# Designing an antibody Fv against an Enterobacteriaceae HTH domain-containing protein

The target is an HTH domain-containing protein from Enterobacteriaceae, and the binder is an antibody Fv.

Target sequence: MAPSSRSRSAERLVDIIIALHRDGNVTRSDLMQKFGITERTVYRDLQALSPIIEHDGKGQYQLLPAYQQNRCTHCPEVNGEAAQE

Starting binder: VH: QVQLVQSGAEVKKPGASVKVSCKASGYTFTAYEISWVRQAPGQGIEWMGWILFQEGSTNYAQKVQGRVTMTTDRSTSTAYMDLRSLRSDDTAVYYCARIGSILDIITGTIYYPGVWGQGTTVTVSS VL: DVVMTQSPLSLPVTLGQPASISCRSSQSLVDIDGDNSLNWFQQRPGQSPRRLIYKASNRDSGVPDRFSGSGSGTDFTLKISRVEAEDVGFYYCMQDHGETDTFGGGTKVEIK

In silico complex, binder last:
Amino acid sequence: MAPSSRSRSAERLVDIIIALHRDGNVTRSDLMQKFGITERTVYRDLQALSPIIEHDGKGQYQLLPAYQQNRCTHCPEVNGEAAQE
Amino acid sequence: QVQLVQSGAEVKKPGASVKVSCKASGYTFTAYEISWVRQAPGQGIEWMGWILFQEGSTNYAQKVQGRVTMTTDRSTSTAYMDLRSLRSDDTAVYYCARIGSILDIITGTIYYPGVWGQGTTVTVSS
Amino acid sequence: DVVMTQSPLSLPVTLGQPASISCRSSQSLVDIDGDNSLNWFQQRPGQSPRRLIYKASNRDSGVPDRFSGSGSGTDFTLKISRVEAEDVGFYYCMQDHGETDTFGGGTKVEIK
């Protein structure tokens, strides 16, 4: 059976997040080729991730600094502040 | 919140061109599409095309292919629709819109509702 | 291109009564996720259109729950459970499946 149902938007979004973490960035053309989707569909995927990603101005997308490298300087329970006393 | 604010009404003669602007505000992510539609007096809505804002990729309706150019200016968050070789049947209200649906799977709650500009009346008469 | 056919073209209704608008597409609007790429728009007299329903059945933000969408594949319905005076105007279905968008011809809802 073709795994086309496994290229659903939820699966694509998870894979994009993994690629962002692993590779540091993604491009539209790579996503189009990897998932067999149009540029319009890539835009819709990237907009779904817009709260956590940014465009670098050169055709690449990357995680916002707050979400890079497992560093969570904005998380309420990081850096001993969650340790209370 | 997202807003789309369009340029003002235009009166043109046949054979001229018109360029309508559509300024987006309240949204900082640039990978979104802008659709352009028009509505002639007493008629339904006709799709003219869309543009992918950041990259400038377009797809135009066949009826206007060859006469329309859609562009974006990322520095001003503004989309433009330029319609050339105007004819009297191009008289319409022109709208820009964000029509697509977006689901934010990270928070499970955020999506951007459809947003339409206020419309720009273009009148083509001799 | 995908052809969108709406019926009826004119729908006179009595206040407080239900209204139902049909939209049919020339091809399936089911996307890879199993969602239907079908939208419903309302245009009140003298105003810009606004989206009521996306993905066939999801109400947009701020849309009253008397509006509901249903259907799948090629056949879709917008229902207004109890028509109010402010519901007068034109209603359009629109598909955004694939690379082009297509609007239905519209349905005028008016109070008889």

Every structure and binding outcome here is computed, not measured. H: and L: mark the binder's heavy and light chains, residues without a prefix belong to the target, and numbering runs sequentially along each chain.

## 1. H:E55S, H:L103I and L:D96E

In CDR-H2, H:Glu55 forms a salt bridge with Arg28, packs against Arg28 and Tyr43, and makes a backbone hydrogen bond to Tyr43. H:Leu103, in CDR-H3, only grazes Ala48. L:Asp96, in CDR-L3, holds Arg44 through a salt bridge and a backbone hydrogen bond.

Bottom line on this trio: predicted binding is about the same, and the starting design remains the running best. H:Ser55 gives up the Arg28 salt bridge but hydrogen-bonds to Glu39 and Tyr43. L:Glu96 keeps its salt bridge, probably because it carries the same charge as aspartate.

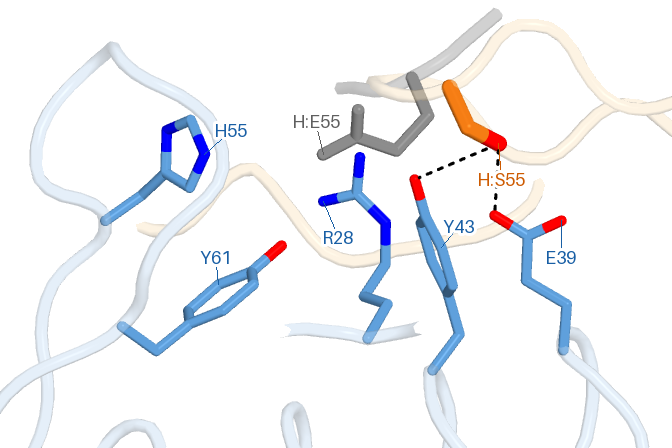
H:E55S near Arg28, Glu39, Tyr43, His55 and Tyr61, with the old side chain in gray, the new one in orange and the target in blue. Only one of the repeated predictions is pictured each time, with dashes for its possible hydrogen bonds; the text goes by what most predictions agree on, which may be fewer bonds.

## 2. H:I105L and H:T109D

Both positions are in CDR-H3. H:Ile105 packs on Leu13, while H:Thr109 has no steady contact with the target.

With these two substitutions, the binder is predicted to bind the target more readily. It becomes the running best, and both changes carry forward. H:Leu105 now packs on Pro51 and Ile52, a hydrophobic pairing that plausibly helps. H:Asp109 still has no steady contact, and nothing separates its effect from that of H:Leu105.

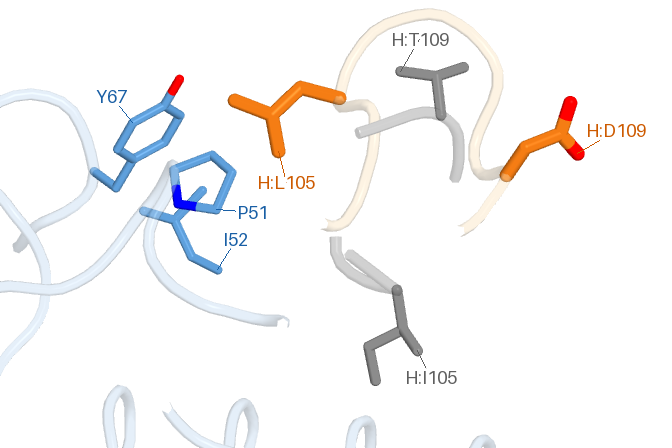
H:I105L and H:T109D near Pro51, Ile52 and Tyr67, with the old binder laid onto the new pose.

## 3. H:F53T, H:I102L and L:D101E

H:Phe53, in CDR-H2, lightly touches Tyr43. H:Ile102, in CDR-H3, packs on Pro51, and L:Asp101, in CDR-L3, forms a salt bridge with Arg40.

Computationally, the candidate carrying all three binds far less favorably than the running best, which stands. The model finds no dependable placement for it, so there are no new contacts to read. The substitutions at 102 and 101 are chemically mild, and the contacts do not say which change does the damage.

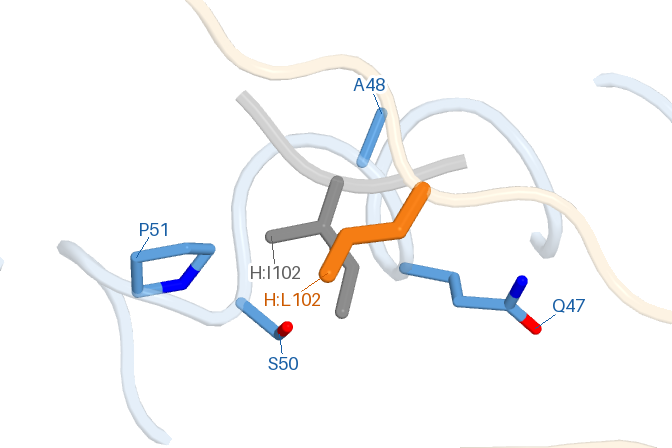
H:I102L near Gln47, Ala48, Ser50 and Pro51.

## 4. H:F29D, H:L52M and H:G108L

H:Phe29, in CDR-H1, packs on Leu46, Gln47, Ser50, Ile53, Glu54 and Tyr61. H:Leu52, in CDR-H2, packs on Glu39 and Tyr43. H:Gly108, in CDR-H3, has no steady contact.

For this trio, predicted binding to the target is higher. The candidate becomes the running best, with all three changes kept. The binder shifts on the target: H:Asp29 barely meets Ser50, H:Met52 stays on Tyr43, and H:Leu108 brushes Arg6 and Ala10. Elsewhere, H:Glu55 gains a hydrogen bond to Tyr61 and H:Ser57 gains one to Tyr43. These polar contacts may repay the lost phenylalanine packing, but no single substitution can be credited.

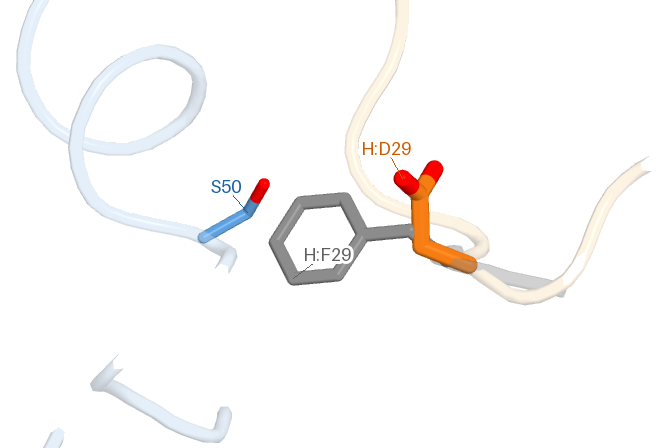
H:F29D near Ser50, with the old binder laid onto the new pose.

## 5. H:E33D and L:G98S

H:Glu33, in CDR-H1, forms a salt bridge with Arg40. L:Gly98, in CDR-L3, makes a backbone hydrogen bond to the same arginine.

Now, when it comes to this pair, predicted binding gets much worse, and the running best is unchanged. The modelled complex has no reliable pose. Aspartate keeps the negative charge on a shorter side chain, so length may matter at 33, though the added serine side chain at 98 could equally be responsible.

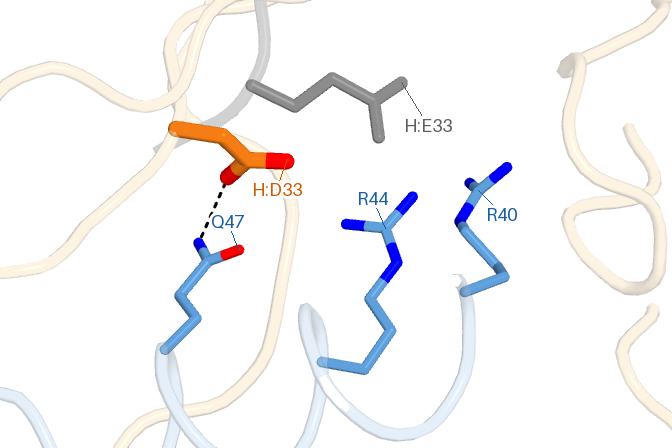
H:E33D near Arg40, Arg44 and Gln47.

## 6. H:W50P, H:D109N and L:D96G

H:Trp50, in CDR-H2, packs on Arg40. H:Asp109, in CDR-H3, now packs on Arg6, and L:Asp96 holds Arg44 by a salt bridge and a backbone hydrogen bond.

Together, these substitutions are expected to lower affinity for the target sharply, so none is kept. H:Pro50 has no steady contact, H:Asn109 only skims Arg6, and L:Gly96 retains just the backbone bond. The H:Glu33 salt bridge with Arg40 disappears too. A likely factor is the removal of two negative charges that face arginines.

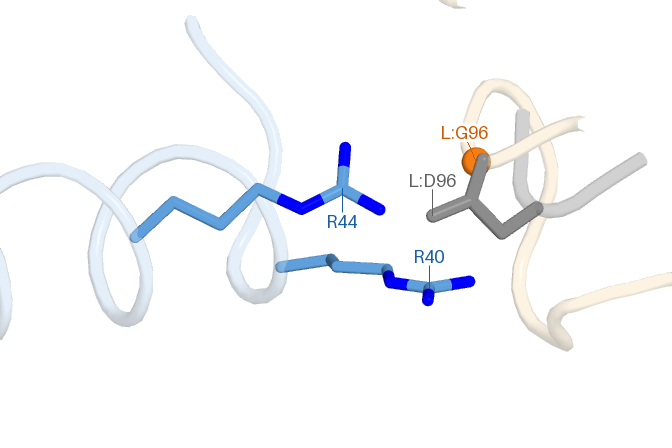
L:D96G near Arg40 and Arg44.

## 7. H:E33D, H:M52L and H:D109W

In the running best, H:Glu33 pairs with Arg40, H:Met52 packs on Tyr43, and H:Asp109 packs on Arg6.

Bottom line on this combination: far poorer predicted binding, with the running best retained. H:Asp33 actually reaches both Arg40 and Arg44 and hydrogen-bonds to Gln47, while H:Leu52 packs on Glu39 and Tyr43. H:Trp109, however, has no steady contact, and the pose shifts, costing H:Ser57 its hold on Tyr43. Swapping a negative charge near Arg6 for a bulky neutral ring may contribute.

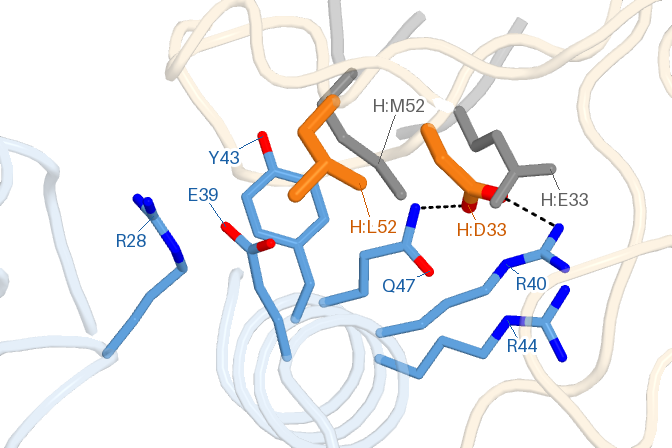
H:E33D and H:M52L near Arg28, Glu39, Arg40, Tyr43, Arg44 and Gln47.

## 8. H:M52L, H:G100D and H:L103I

H:Met52 packs on Tyr43. In CDR-H3, H:Gly100 grazes Gln47 and H:Leu103 packs on Leu13.

Carrying these three, the binder is predicted to bind the target far less readily, and the running best holds. Several contacts are new: H:Asp100 hydrogen-bonds to Gln47, H:Ile103 packs on Ala48, and H:Glu33 adds a salt bridge with Arg44. In exchange, H:Glu55 no longer packs on Tyr61 and H:Ser57 leaves Tyr43. Those losses may weigh more, but the contacts do not settle it.

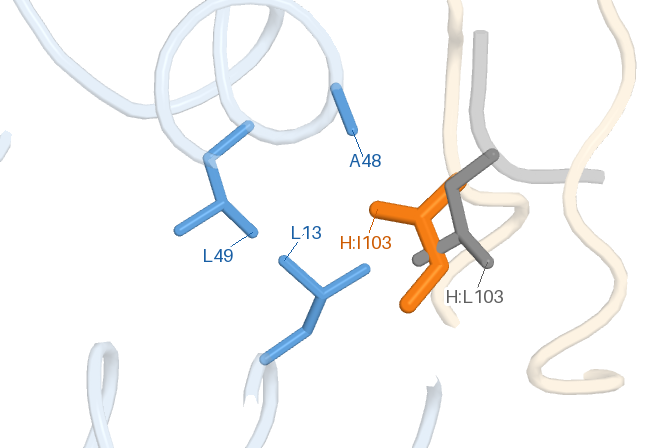
H:L103I near Leu13, Ala48 and Leu49.

## 9. L:D33S, L:G34D and L:D101E

In CDR-L1, L:Asp33 forms a salt bridge with Arg12, a backbone hydrogen bond to Arg8, and both packing and a hydrogen bond with Ser9. Its neighbor L:Gly34 brushes Ser5 and Arg8. L:Asp101 pairs with Arg40.

Computationally, this candidate compares very unfavorably with the running best, which stays in place. L:Ser33 keeps only a hydrogen bond to Arg12. L:Asp34 gains a salt bridge with Arg8, and L:Glu101 reaches both Arg40 and Arg44. The new charged contacts apparently do not make up for the uncharged serine at 33 and the loss of H:Ser57's contacts with Tyr43.

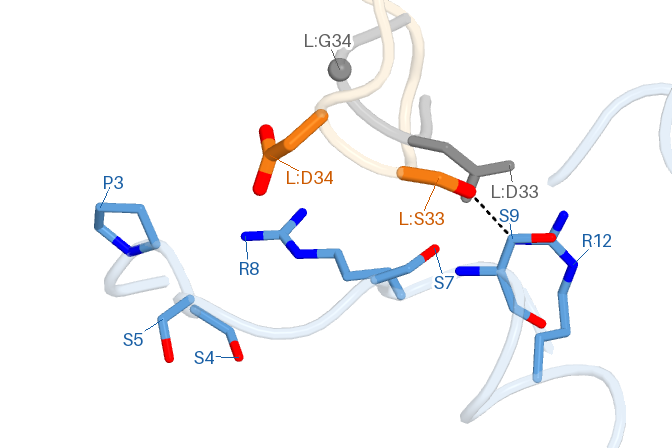
L:D33S and L:G34D near Pro3, Ser4, Ser5, Ser7, Arg8, Ser9 and Arg12.

## 10. H:E33D, H:E55D and L:D96W

H:Glu33 pairs with Arg40. H:Glu55 packs on Tyr43 and Tyr61 and hydrogen-bonds to Tyr61, while L:Asp96 grips Arg44.

For this set, predicted binding to the target is far lower, and no change is adopted. No trustworthy pose emerges, so the new contacts are unknown. Tryptophan at L:96 replaces a negative charge facing Arg44 with a large neutral ring, one plausible source of trouble among the three.

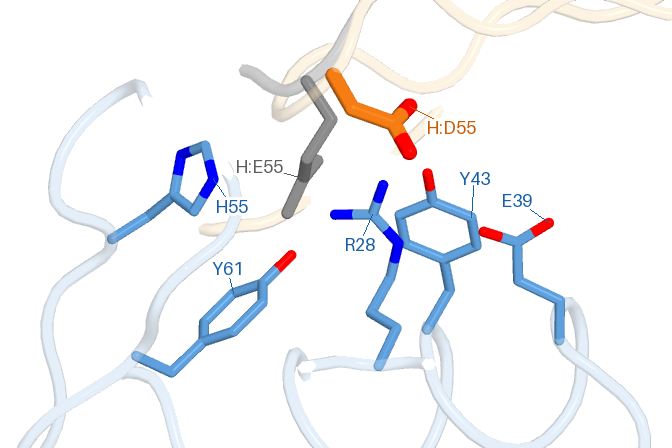
H:E55D near Arg28, Glu39, Tyr43, His55 and Tyr61, with the variant laid onto the earlier design's pose.

## 11. H:M52T and H:S101M

H:Met52 packs on Tyr43. In CDR-H3, H:Ser101 packs on Arg44, Gln47 and Ala48, its side chain hydrogen-bonds to the backbone of Arg44, and its own backbone bonds to that of Ala48.

Now, with this pair, predicted binding to the target gets much worse, leaving the running best as it was. H:Thr52 still packs on Tyr43. H:Met101 keeps its contacts with Ala48 but loses Arg44 and Gln47, perhaps in part because its nonpolar side chain cannot replace serine's hydrogen bond.

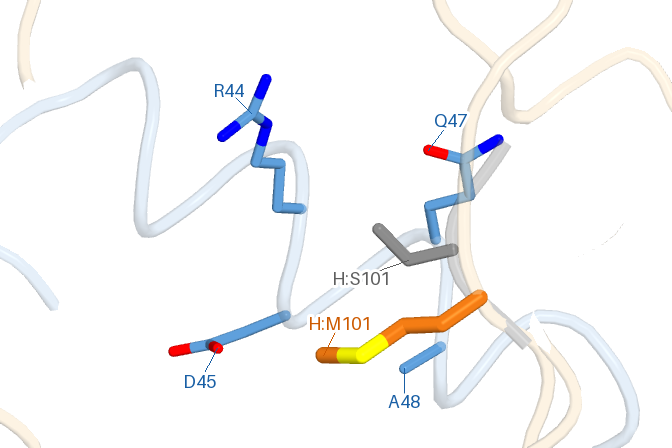
H:S101M near Arg44, Asp45, Gln47 and Ala48.

## 12. H:D29E, H:D109T and L:D33S

H:Asp29 barely meets Ser50, H:Asp109 packs on Arg6, and L:Asp33 contacts Arg8, Ser9 and Arg12.

This trio is expected to lower affinity for the target by a wide margin, and the running best stands. H:Glu29 and H:Thr109 make no steady contact. L:Ser33 still hydrogen-bonds to Ser9 and Arg12, but without a salt bridge. The loss of negative charge near Arg6 and Arg12 is a reasonable suspect.

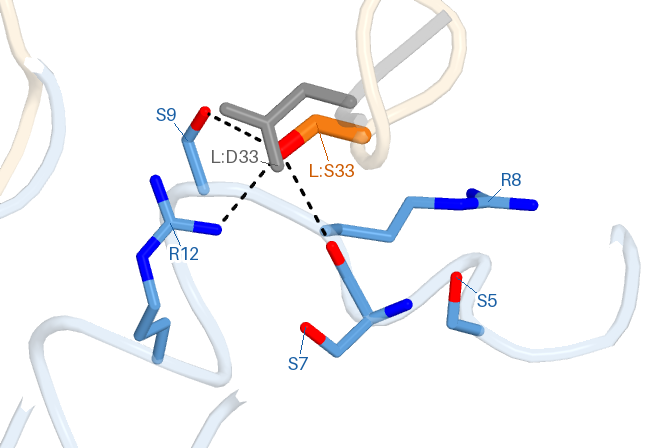
L:D33S near Ser5, Ser7, Arg8, Ser9 and Arg12.

## 13. H:S101E and L:D35S

H:Ser101 contacts Arg44, Gln47 and Ala48, as before. L:Asp35, in CDR-L1, hydrogen-bonds to Ser5.

Bottom line on the pair: much poorer predicted binding, and neither change is kept. H:Glu101 only skims Gln47 and Ala48, L:Ser35 has no steady contact, and the pose shifts, with H:Ser57 losing Tyr43. Glutamate may simply be too large for the place the small serine occupies.

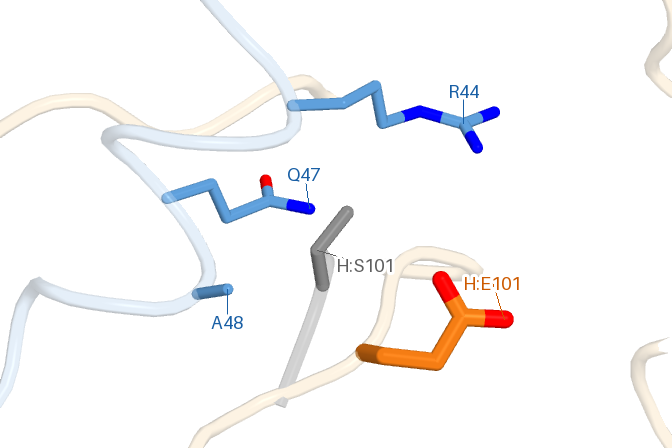
H:S101E near Arg44, Gln47 and Ala48.

## 14. H:S57N and L:D33W

H:Ser57, in CDR-H2, packs on and hydrogen-bonds to Tyr43. L:Asp33 holds Arg8, Ser9 and Arg12.

With both substitutions in place, the binder is predicted to bind the target far less readily, so the running best remains. The model offers no dependable pose. Tryptophan is bulky and uncharged, so it cannot replace the salt bridge with Arg12, though H:Asn57 may share the blame.

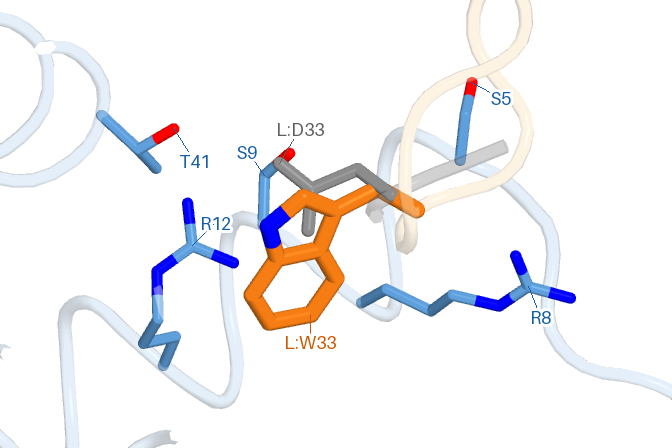
L:D33W near Ser5, Arg8, Ser9, Arg12 and Thr41, with the variant laid onto the earlier design's pose.

## 15. H:G100S, H:I106L and H:G114A

All three positions are in CDR-H3. H:Gly100 grazes Gln47, and the other two have no steady contact.

Computationally, this candidate binds favorably compared with the running best and replaces it, with all three changes kept. None of the new residues makes a steady contact. Their neighbors do: H:Ser101 hydrogen-bonds to Gln47, H:Ile110 packs on Ala48, and H:Tyr112 packs on Arg44. An indirect effect on the loop is a fair guess, but the contacts do not prove it.

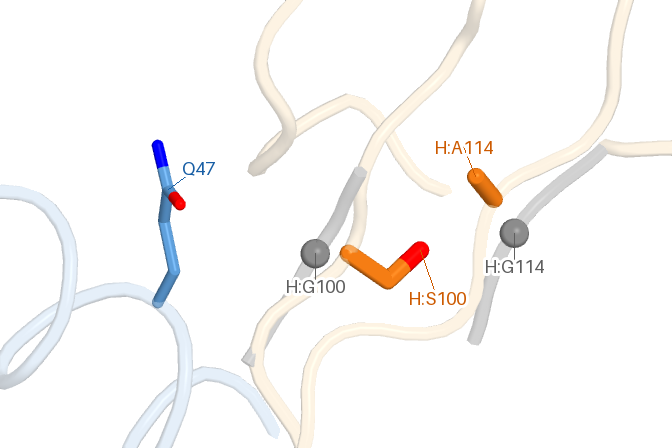
H:G100S and H:G114A near Gln47.

## The overall best

The candidate from trial 15 is the best of the run, with predicted binding far better than the starting design's. It carries H:F29D, H:L52M, H:G100S, H:I105L, H:I106L, H:G108L, H:T109D and H:G114A.

Final binder: VH: QVQLVQSGAEVKKPGASVKVSCKASGYTDTAYEISWVRQAPGQGIEWMGWIMFQEGSTNYAQKVQGRVTMTTDRSTSTAYMDLRSLRSDDTAVYYCARISSILDLLTLDIYYPAVWGQGTTVTVSS VL: DVVMTQSPLSLPVTLGQPASISCRSSQSLVDIDGDNSLNWFQQRPGQSPRRLIYKASNRDSGVPDRFSGSGSGTDFTLKISRVEAEDVGFYYCMQDHGETDTFGGGTKVEIK

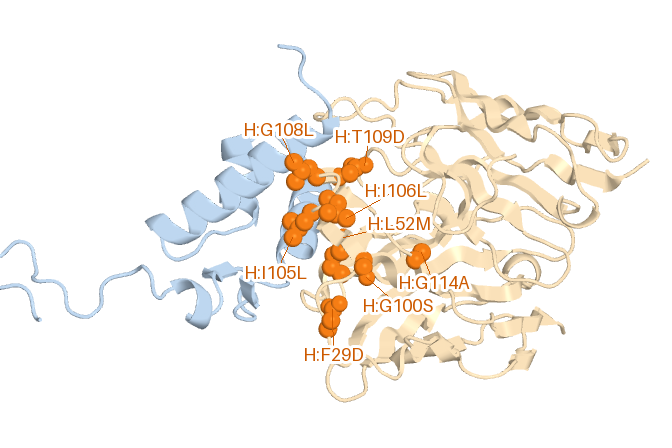
The whole final complex, with the target in pale blue, the binder in pale orange and the side chains that differ from the start as orange spheres.

## What this target wants from a binder

The predictions favor negative charge opposite the target's arginines: H:Glu33 and L:Asp101 at Arg40, L:Asp96 at Arg44, L:Asp33 at Arg12, and H:Asp109 beside Arg6. Neutral replacements at L:33, L:96 and H:109 appear only in losing candidates. Charge alone is not enough, since H:E33D and L:D101E also appear only in losing sets. L:D96E was tolerated in the starting design.

Around Tyr43 and Tyr61, the final design uses H:Met52 for packing, H:Glu55 for packing and a hydrogen bond, and a small polar H:Ser57. At H:101, small and polar looks best, as both larger replacements fared badly. The rest of CDR-H3 supplies hydrophobic contacts, with H:Leu103 and H:Ile110 on Leu13.

The predictions advise against bulky neutral residues where an acid meets an arginine, and against large side chains at H:101. Every candidate combined several substitutions, so these are leads to test one at a time.